# A nanobody against a helical patch on a HEAT repeat protein

The surface this nanobody covers lies near the C-terminal end of a HEAT repeat domain-containing protein from Eubacteriales. It consists of two helical stretches and the loop between them, with charged side chains scattered among hydrophobic ones. The binder meets it mainly through CDR2 and CDR3.

Target sequence: MIFGDKSKKIETYAKKGKSAKIIPLLTDRKKDVRMSAIKALGNIGDDHCVNNLLLLLGDPDPEIRRQTAASLGDIGKDVCKTHLQSRVKQETDEKVLDAMHDSIMRISAKVGYVK

Starting nanobody: QVQLVESGGGSVQAGGSLRLSCAASGKTFSLRSIGWFRQAPGKEREGVAALHLRSGFIYYADSVKGRFTVSLDNAKNTVYLQMNSLKPEDTALYYCAAAKRSKSVKLEPEKYDYWGQGTQVTVSA

Folding the sequences together gives this model.
Amino acid sequence: MIFGDKSKKIETYAKKGKSAKIIPLLTDRKKDVRMSAIKALGNIGDDHCVNNLLLLLGDPDPEIRRQTAASLGDIGKDVCKTHLQSRVKQETDEKVLDAMHDSIMRISAKVGYVK
Amino acid sequence: QVQLVESGGGSVQAGGSLRLSCAASGKTFSLRSIGWFRQAPGKEREGVAALHLRSGFIYYADSVKGRFTVSLDNAKNTVYLQMNSLKPEDTALYYCAAAKRSKSVKLEPEKYDYWGQGTQVTVSA
Repeated sequence: MIFGDKSKKIETYAKKGKSAKIIPLLTDRKKDVRMSAIKALGNIGDDHCVNNLLLLLGDPDPEIRRQTAASLGDIGKDVCKTHLQSRVKQETDEKVLDAMHDSIMRISAKVGYVK
Repeated sequence: QVQLVESGGGSVQAGGSLRLSCAASGKTFSLRSIGWFRQAPGKEREGVAALHLRSGFIYYADSVKGRFTVSLDNAKNTVYLQMNSLKPEDTALYYCAAAKRSKSVKLEPEKYDYWGQGTQVTVSA
């Protein structure tokens, strides 16, 4: 499957809420595919999406961690916030930390976070 | 620019409490973090606690965890440091500091842009 085909399939699966079809792409050889899958799981947001994304907060690649943090913010569940708050203590990459704090803020706003 | 004014320092016996205040004025909308730092005579300035203004997350140094608490009063542009169970080793000049657009600022003094003049905290045995 060429890169463009996987990107279109990811978009189609995301619109249909088919997280089980996207999750295997989290380990694709091509980083662009993995990044697209992570974004798409953030738009679906079911328990399988959350559980798989939480594992990626420890990924060795800071771009993967950054996109994961952003997707957890898009999901907006309390469990996402709790894990992000734990991870900011260990995270050292500036762009990942920014994404984690942004997602903590966005989730907090949904549950009544004031300014 | 940003100006920071600390207050609330003083002398207290070990086990006591103090609350420090940091009033911020000027272009405070540009700030991402406000933190508390301290320096004892002959020692390096060290981070105590820092508030990330967007997320509300607070970093604490291990030496103060469970004893010190940071809070924010947005209406007064004031950050507080509540210091409980004070120990003689907490004796220091305490500074408020602020960082502009910081994405990774925790307790690293060299990453903070604006500094107050400090307020003395003295804890006697």

Nothing here is measured: the structures are computed, as is every judgment of whether binding rises, falls or holds. Numbering runs sequentially along each chain, without an antibody scheme. Substitutions are always in the binder, and each mutant is compared with its parent, the best design up to that point.

## S to R at position 55, Y to F at 59, S to T at 104

In CDR2, binder S55 and Y59 both hydrogen bond to target H101, and they also touch target I104 and V88, respectively. Binder S104, in CDR3, rests on target E94. Edited this way, the nanobody is predicted to bind much less strongly. No reliable pose emerges, but removing both hydroxyls that engage the histidine is a plausible cause.

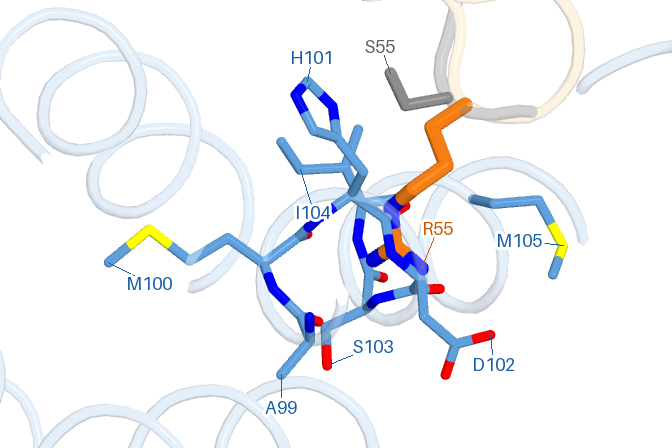
S to R at position 55, overlaid on the parent's pose near target H101 and I104, with the old side chain gray, the new one orange and target residues blue. Here and below, any dashes link polar atoms that lie close in one sampled model; the description keeps to bonds found in a majority of the models.

## R to H at position 32, H to Y at 52, S to L at 55, Y to F at 59

Binder R32, in CDR1, grazes target D98, while H52, S55 and Y59 surround target H101. When these substitutions are introduced, the modelled complex is far weaker, with no dependable geometry. The same hydroxyls are gone, and larger side chains may crowd the histidine.

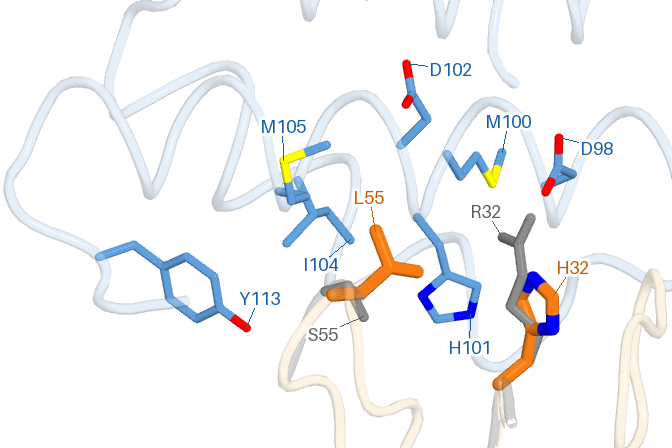
S to L at position 55 and R to H at 32, overlaid on the parent's pose near target D98, H101 and I104.

## G to Y at position 56, Y to F at 59, K to H at 103

Binder G56 has no steady contact, Y59 bonds to target H101, and K103 brushes target E94. Relative to the parent, these changes make the predicted interaction much weaker, and its placement uncertain. S55 is intact here, so suspicion falls on the tyrosine hydroxyl, though the other substitutions could contribute.

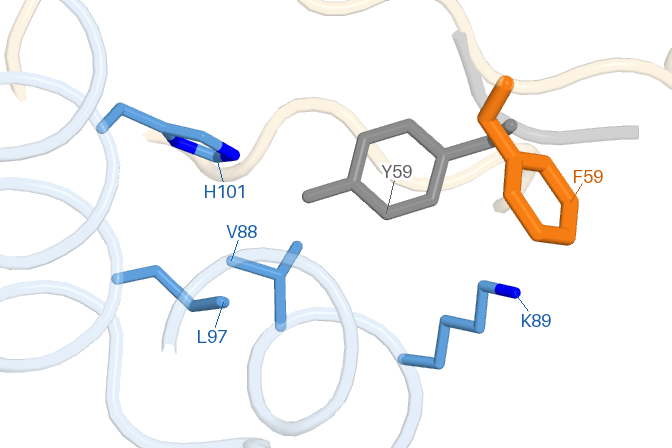
Y to F at position 59, beside target V88, K89 and H101.

## G to D at position 56, Y to F at 59, K to S at 103

The same binder positions change: the free glycine, the tyrosine on target V88 and H101, and the lysine near target E94. Predicted binding goes down, again without a trustworthy pose. Phenylalanine at 59 is common to every mutant so far, but is never tested alone.

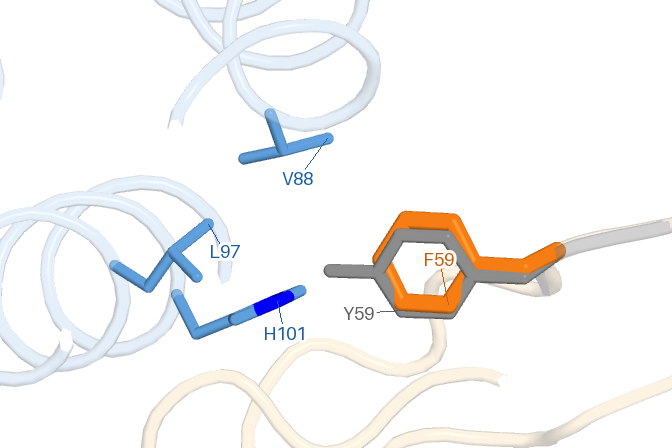
Y to F at position 59, overlaid on the parent's pose near target V88, L97 and H101.

## R to K at position 54, K to L at 106

Binder R54 forms a salt bridge with target D102 and lies against target M105. Binder K106 touches target L97 and hydrogen bonds to the backbone of target V88, K89 and E91. This mutant is expected to bind far less strongly, and the model cannot place it securely. Leucine cannot make those bonds, which this parent may depend on.

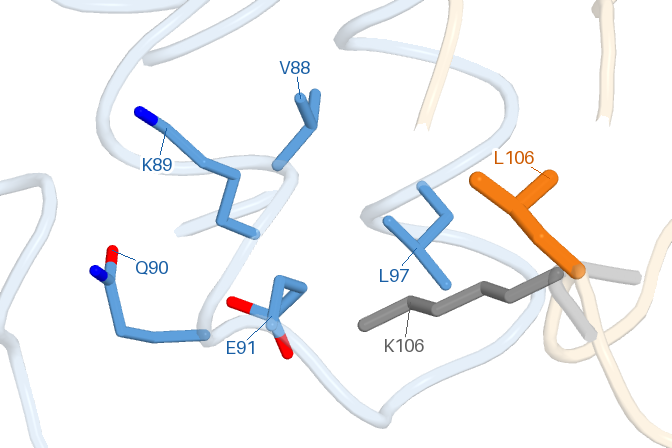
K to L at position 106, overlaid on the parent's pose near target V88, K89 and E91.

## F to S at position 29, R to K at 54, G to L at 56, K to S at 103

Binder F29 and G56 make no steady contact, R54 pairs with target D102, and K103 skims target E94. With these substitutions, the computed complex is tighter, and the mutant becomes the parent.

Binder K54 keeps the arginine's contacts, while S29 and L56 stay off the target. The gain probably comes from CDR3: S103 hydrogen bonds to target E94, R101 settles against it, and S102 bonds to both target E94 and D98. Small hydroxyl side chains suit such carboxylates. Meanwhile, binder Y59 leaves target H101 and K106 loses its bond to target V88, so neither interaction is indispensable.

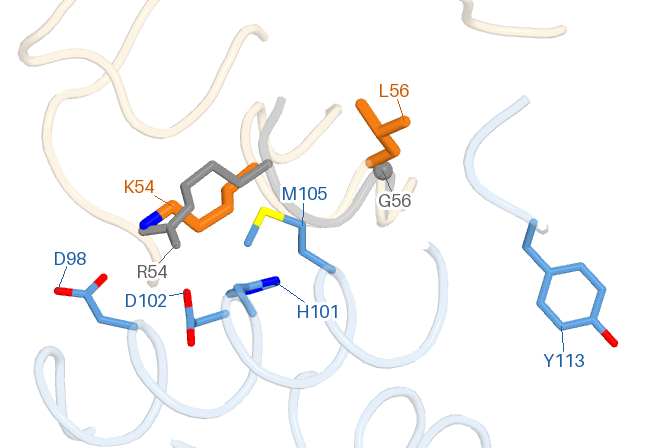
R to K at position 54 and G to L at 56, near target H101, D102 and M105.

## S to N at position 55, S to K at 102 and 103

Binder S55 bonds to target H101, S102 to target E94 and D98, and S103 to target E94. S102 also touches target L97. These changes make the predicted interaction far weaker than the parent's, with no credible pose. Lysines complement an acidic patch in charge, but may be too long to replace close serine hydrogen bonds.

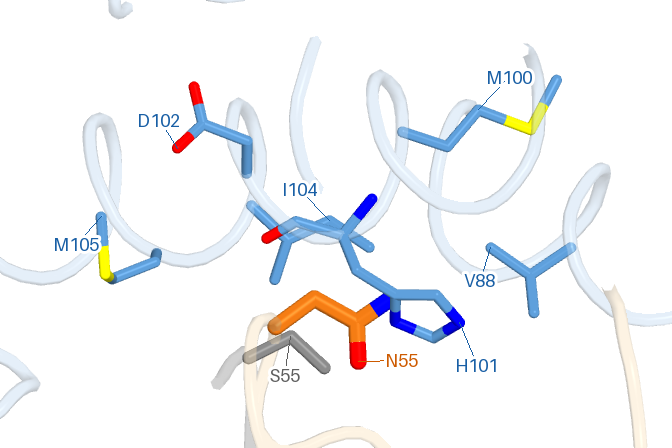
S to N at position 55, overlaid on the parent's pose near target H101 and I104.

## R to K at position 32, I to T at 58

In this parent, binder R32 forms a salt bridge with target D98, and I58 has no steady partner. Predicted binding goes up, and both substitutions are carried forward. K32 preserves the bridge and T58 makes no lasting contact, so the contacts leave the gain unexplained.

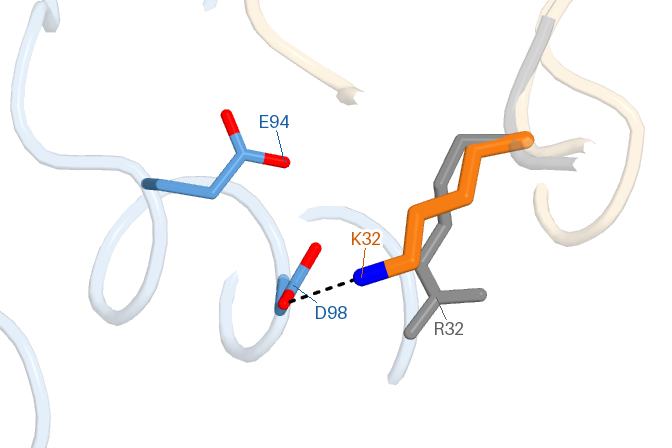
R to K at position 32, beside target E94 and D98.

## K to G at position 32, S to N at 55, F to M at 57, S to D at 102

Binder K32 and S102 engage target D98, with S102 also bonding to target E94. Binder S55 holds target H101, and F57 spreads across target Q85, V88, K89 and H101. So altered, the nanobody is predicted to bind much less strongly and has no settled pose. Removing a positive charge and adding a negative one beside the acidic patch probably hurts.

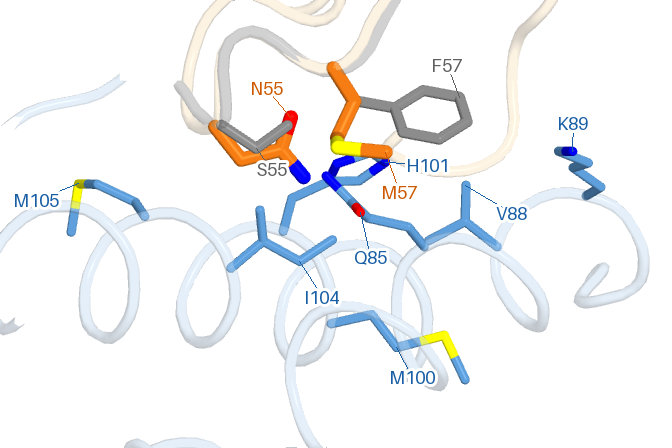
F to M at position 57 and S to N at 55, overlaid on the parent's pose near target V88, H101 and I104.

## Y to L at position 59, S to G at 102 and 103, K to S at 106

Binder Y59 grazes target K89, while K106 lies against it and bonds to its backbone. The two serines bond to target E94, and S102 also to target D98. Once these substitutions are in, the modelled complex is far weaker.

Binder L59 and S106 lose touch with the target. G103 makes backbone hydrogen bonds with target E94 and H101, but G102 only skims E94. The lost D98 bond and a floppier loop may both contribute.

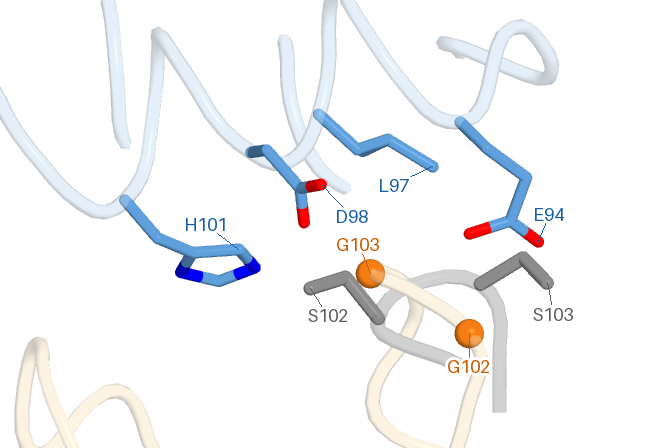
S to G at positions 102 and 103, near target E94, D98 and H101.

## F to V at position 57, V to Q at 105, K to L at 106

Binder F57 covers target Q85, V88, K89 and H101, V105 brushes target V88, and K106 bonds to the target K89 backbone. Relative to the parent, this set makes the predicted interaction stronger, and it is kept.

Binder V57 retains target V88 and H101, while Q105 and L106 have no steady contact. Binder T58 gains a backbone hydrogen bond with target K89, S104 moves against that lysine, and R101 forms a salt bridge with target E94 as S102 and S103 release it. The smaller valine may let the loops reseat, though no substitution is isolated. Leucine at 106 belonged to a losing mutant earlier, so its effect seems to depend on context.

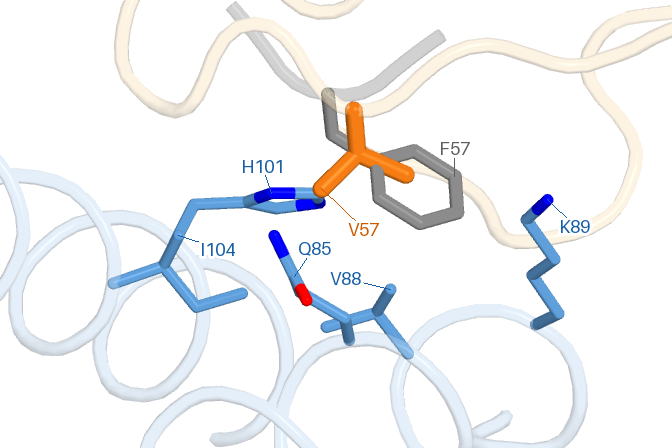
F to V at position 57, near target Q85, V88, K89 and H101.

## H to N at position 52, V to E at 57

Binder H52 and V57 both rest on target H101, and V57 also on target V88. Here predicted binding drops sharply.

Binder N52 adds a hydrogen bond to target H101, and E57 bonds to target Q85 while touching H101 and I104. However, position 57 leaves target V88, and binder R101 loses its salt bridge. The new bonds apparently cannot repay those losses and the cost of placing a charge near hydrophobic surface.

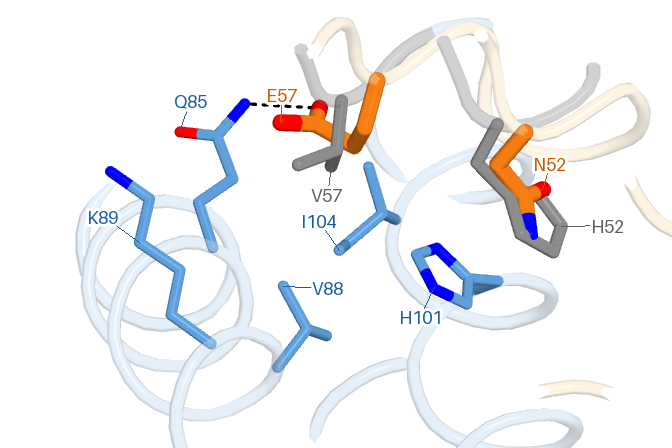
V to E at position 57 and H to N at 52, near target Q85, V88 and H101.

## K to R at position 32, S to G at 55, Y to E at 59, S to T at 104

Binder K32 pairs with target D98 and S55 with target H101. Binder Y59 and S104 lean on target K89, and S104 bonds to the target E91 backbone. This mutant is expected to bind far less strongly, with no convincing pose. Glycine cannot crowd anything, so any harm at 55 would more likely reflect the missing serine contacts.

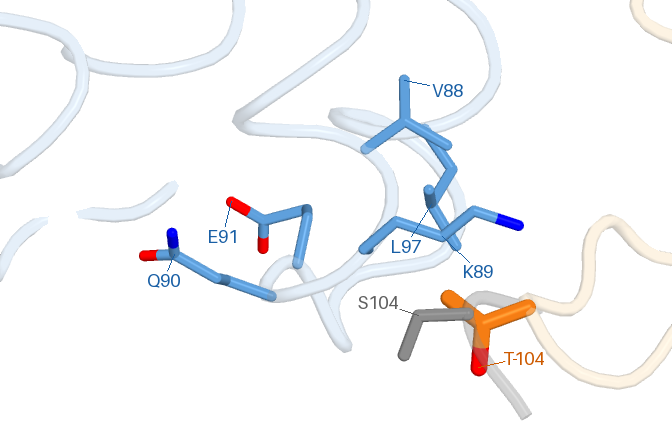
S to T at position 104, beside target K89, Q90 and E91.

## Y to V at position 59, S to F at 103, S to Y at 104

Binder Y59 and S104 flank target K89, S104 bonds to the target E91 backbone, and S103 just reaches target L97. With these replacements, the predicted complex is much weaker and poorly defined. Adjacent aromatic rings may not fit where CDR3 approaches the target's loop.

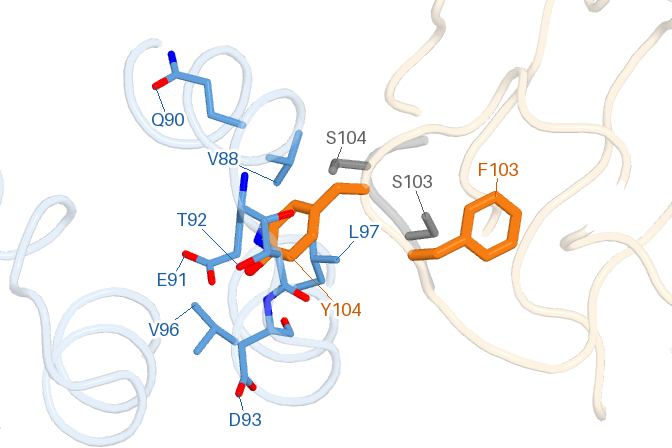
S to Y at position 104 and S to F at 103, overlaid on the parent's pose near target Q90, E91 and L97.

## S to R at position 55, S to T at 102, S to A at 103

Binder S55 contacts target H101 and I104, S102 bonds to target D98 and touches L97, and S103 grazes that leucine. These substitutions leave the computed interaction far weaker than the parent's, without a reliable pose. Arginine is the most drastic change and the likeliest culprit, though even threonine's extra methyl could matter.

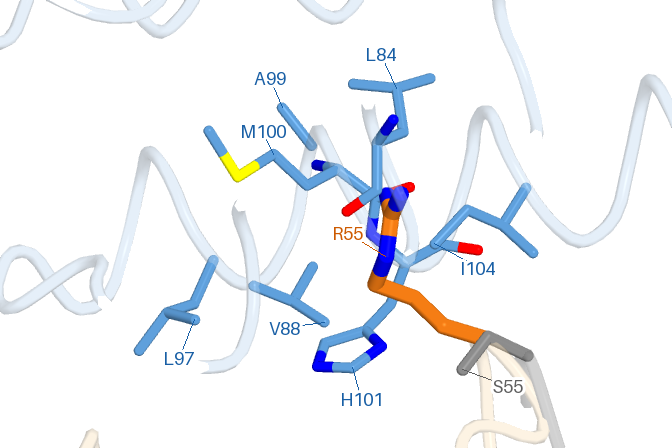
S to R at position 55, overlaid on the parent's pose near target H101 and I104.

## R to L at position 101, S to G at 102, S to V at 104

Binder R101 forms a salt bridge with target E94, S102 bonds to target D98, and S104 to the target E91 backbone. Predicted binding falls steeply.

Binder L101 still touches target E94, G102 makes a backbone hydrogen bond with it, and V104 lies on target K89 and Q90. The loop stays in contact but gives up all three original polar links, which probably explains the loss.

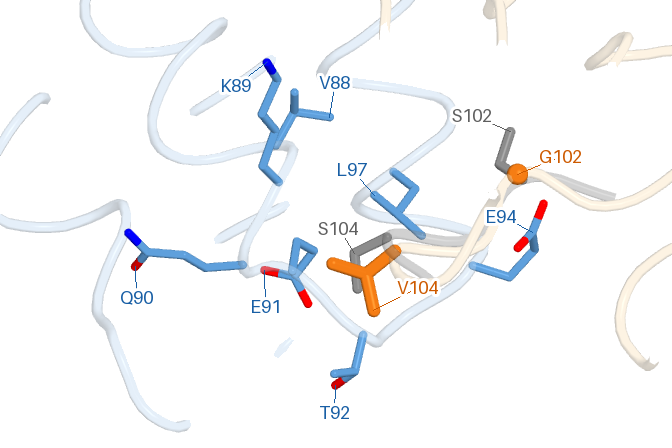
S to V at position 104 and S to G at 102, near target K89, Q90 and E94.

## K to S at position 54, S to Q at 55 and 102

Binder K54 engages target D102 and M105, S55 bonds to target H101, and S102 to target D98. Changed this way, the nanobody is predicted to bind much less strongly, and its position is unresolved. Serine cannot replace the salt bridge, and glutamines may overshoot partners that serines reach neatly.

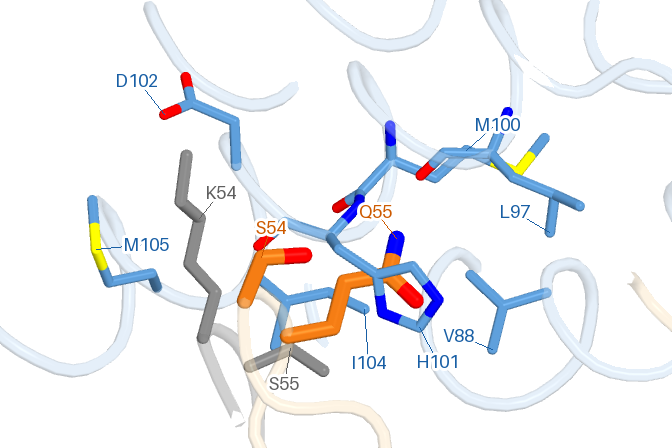
K to S at position 54 and S to Q at 55, overlaid on the parent's pose near target H101, D102 and M105.

## What this target wants from a binder

The best design is the mutant that introduced V57, Q105 and L106, inheriting S29, K32, K54, L56, T58 and S103. It is predicted to bind far better than the starting nanobody, with a confidently modelled interface.

Final nanobody: QVQLVESGGGSVQAGGSLRLSCAASGKTSSLKSIGWFRQAPGKEREGVAALHLKSLVTYYADSVKGRFTVSLDNAKNTVYLQMNSLKPEDTALYYCAAAKRSSSQLLEPEKYDYWGQGTQVTVSA

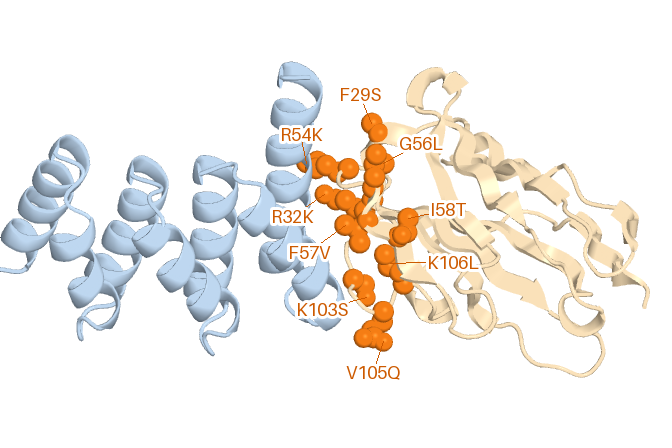
The whole final complex, with the target pale blue, the binder pale orange and side chains that differ from the start as orange spheres.

The predictions favor positive charges facing the target's acids: binder K32 at D98, K54 at D102 and R101 at E94. Around target H101, they favor binder H52, a serine at 55 that hydrogen bonds to it, and a compact hydrophobic residue at 57 that also covers target V88. Target K89 is held by the binder's backbone at 58 and by Y59 and S104. In CDR3, small hydroxyl side chains suit position 102, bonding to target D98, and position 104, bonding to the target E91 backbone.

Because substitutions always come in groups, these preferences are inferences. Still, every mutant that replaces S55, Y59, S102 or S104 fares worse. The predictions argue against losing those residues, removing the salt bridges, adding bulk where CDR3 runs close to the target, or putting an acid at 57 or 102.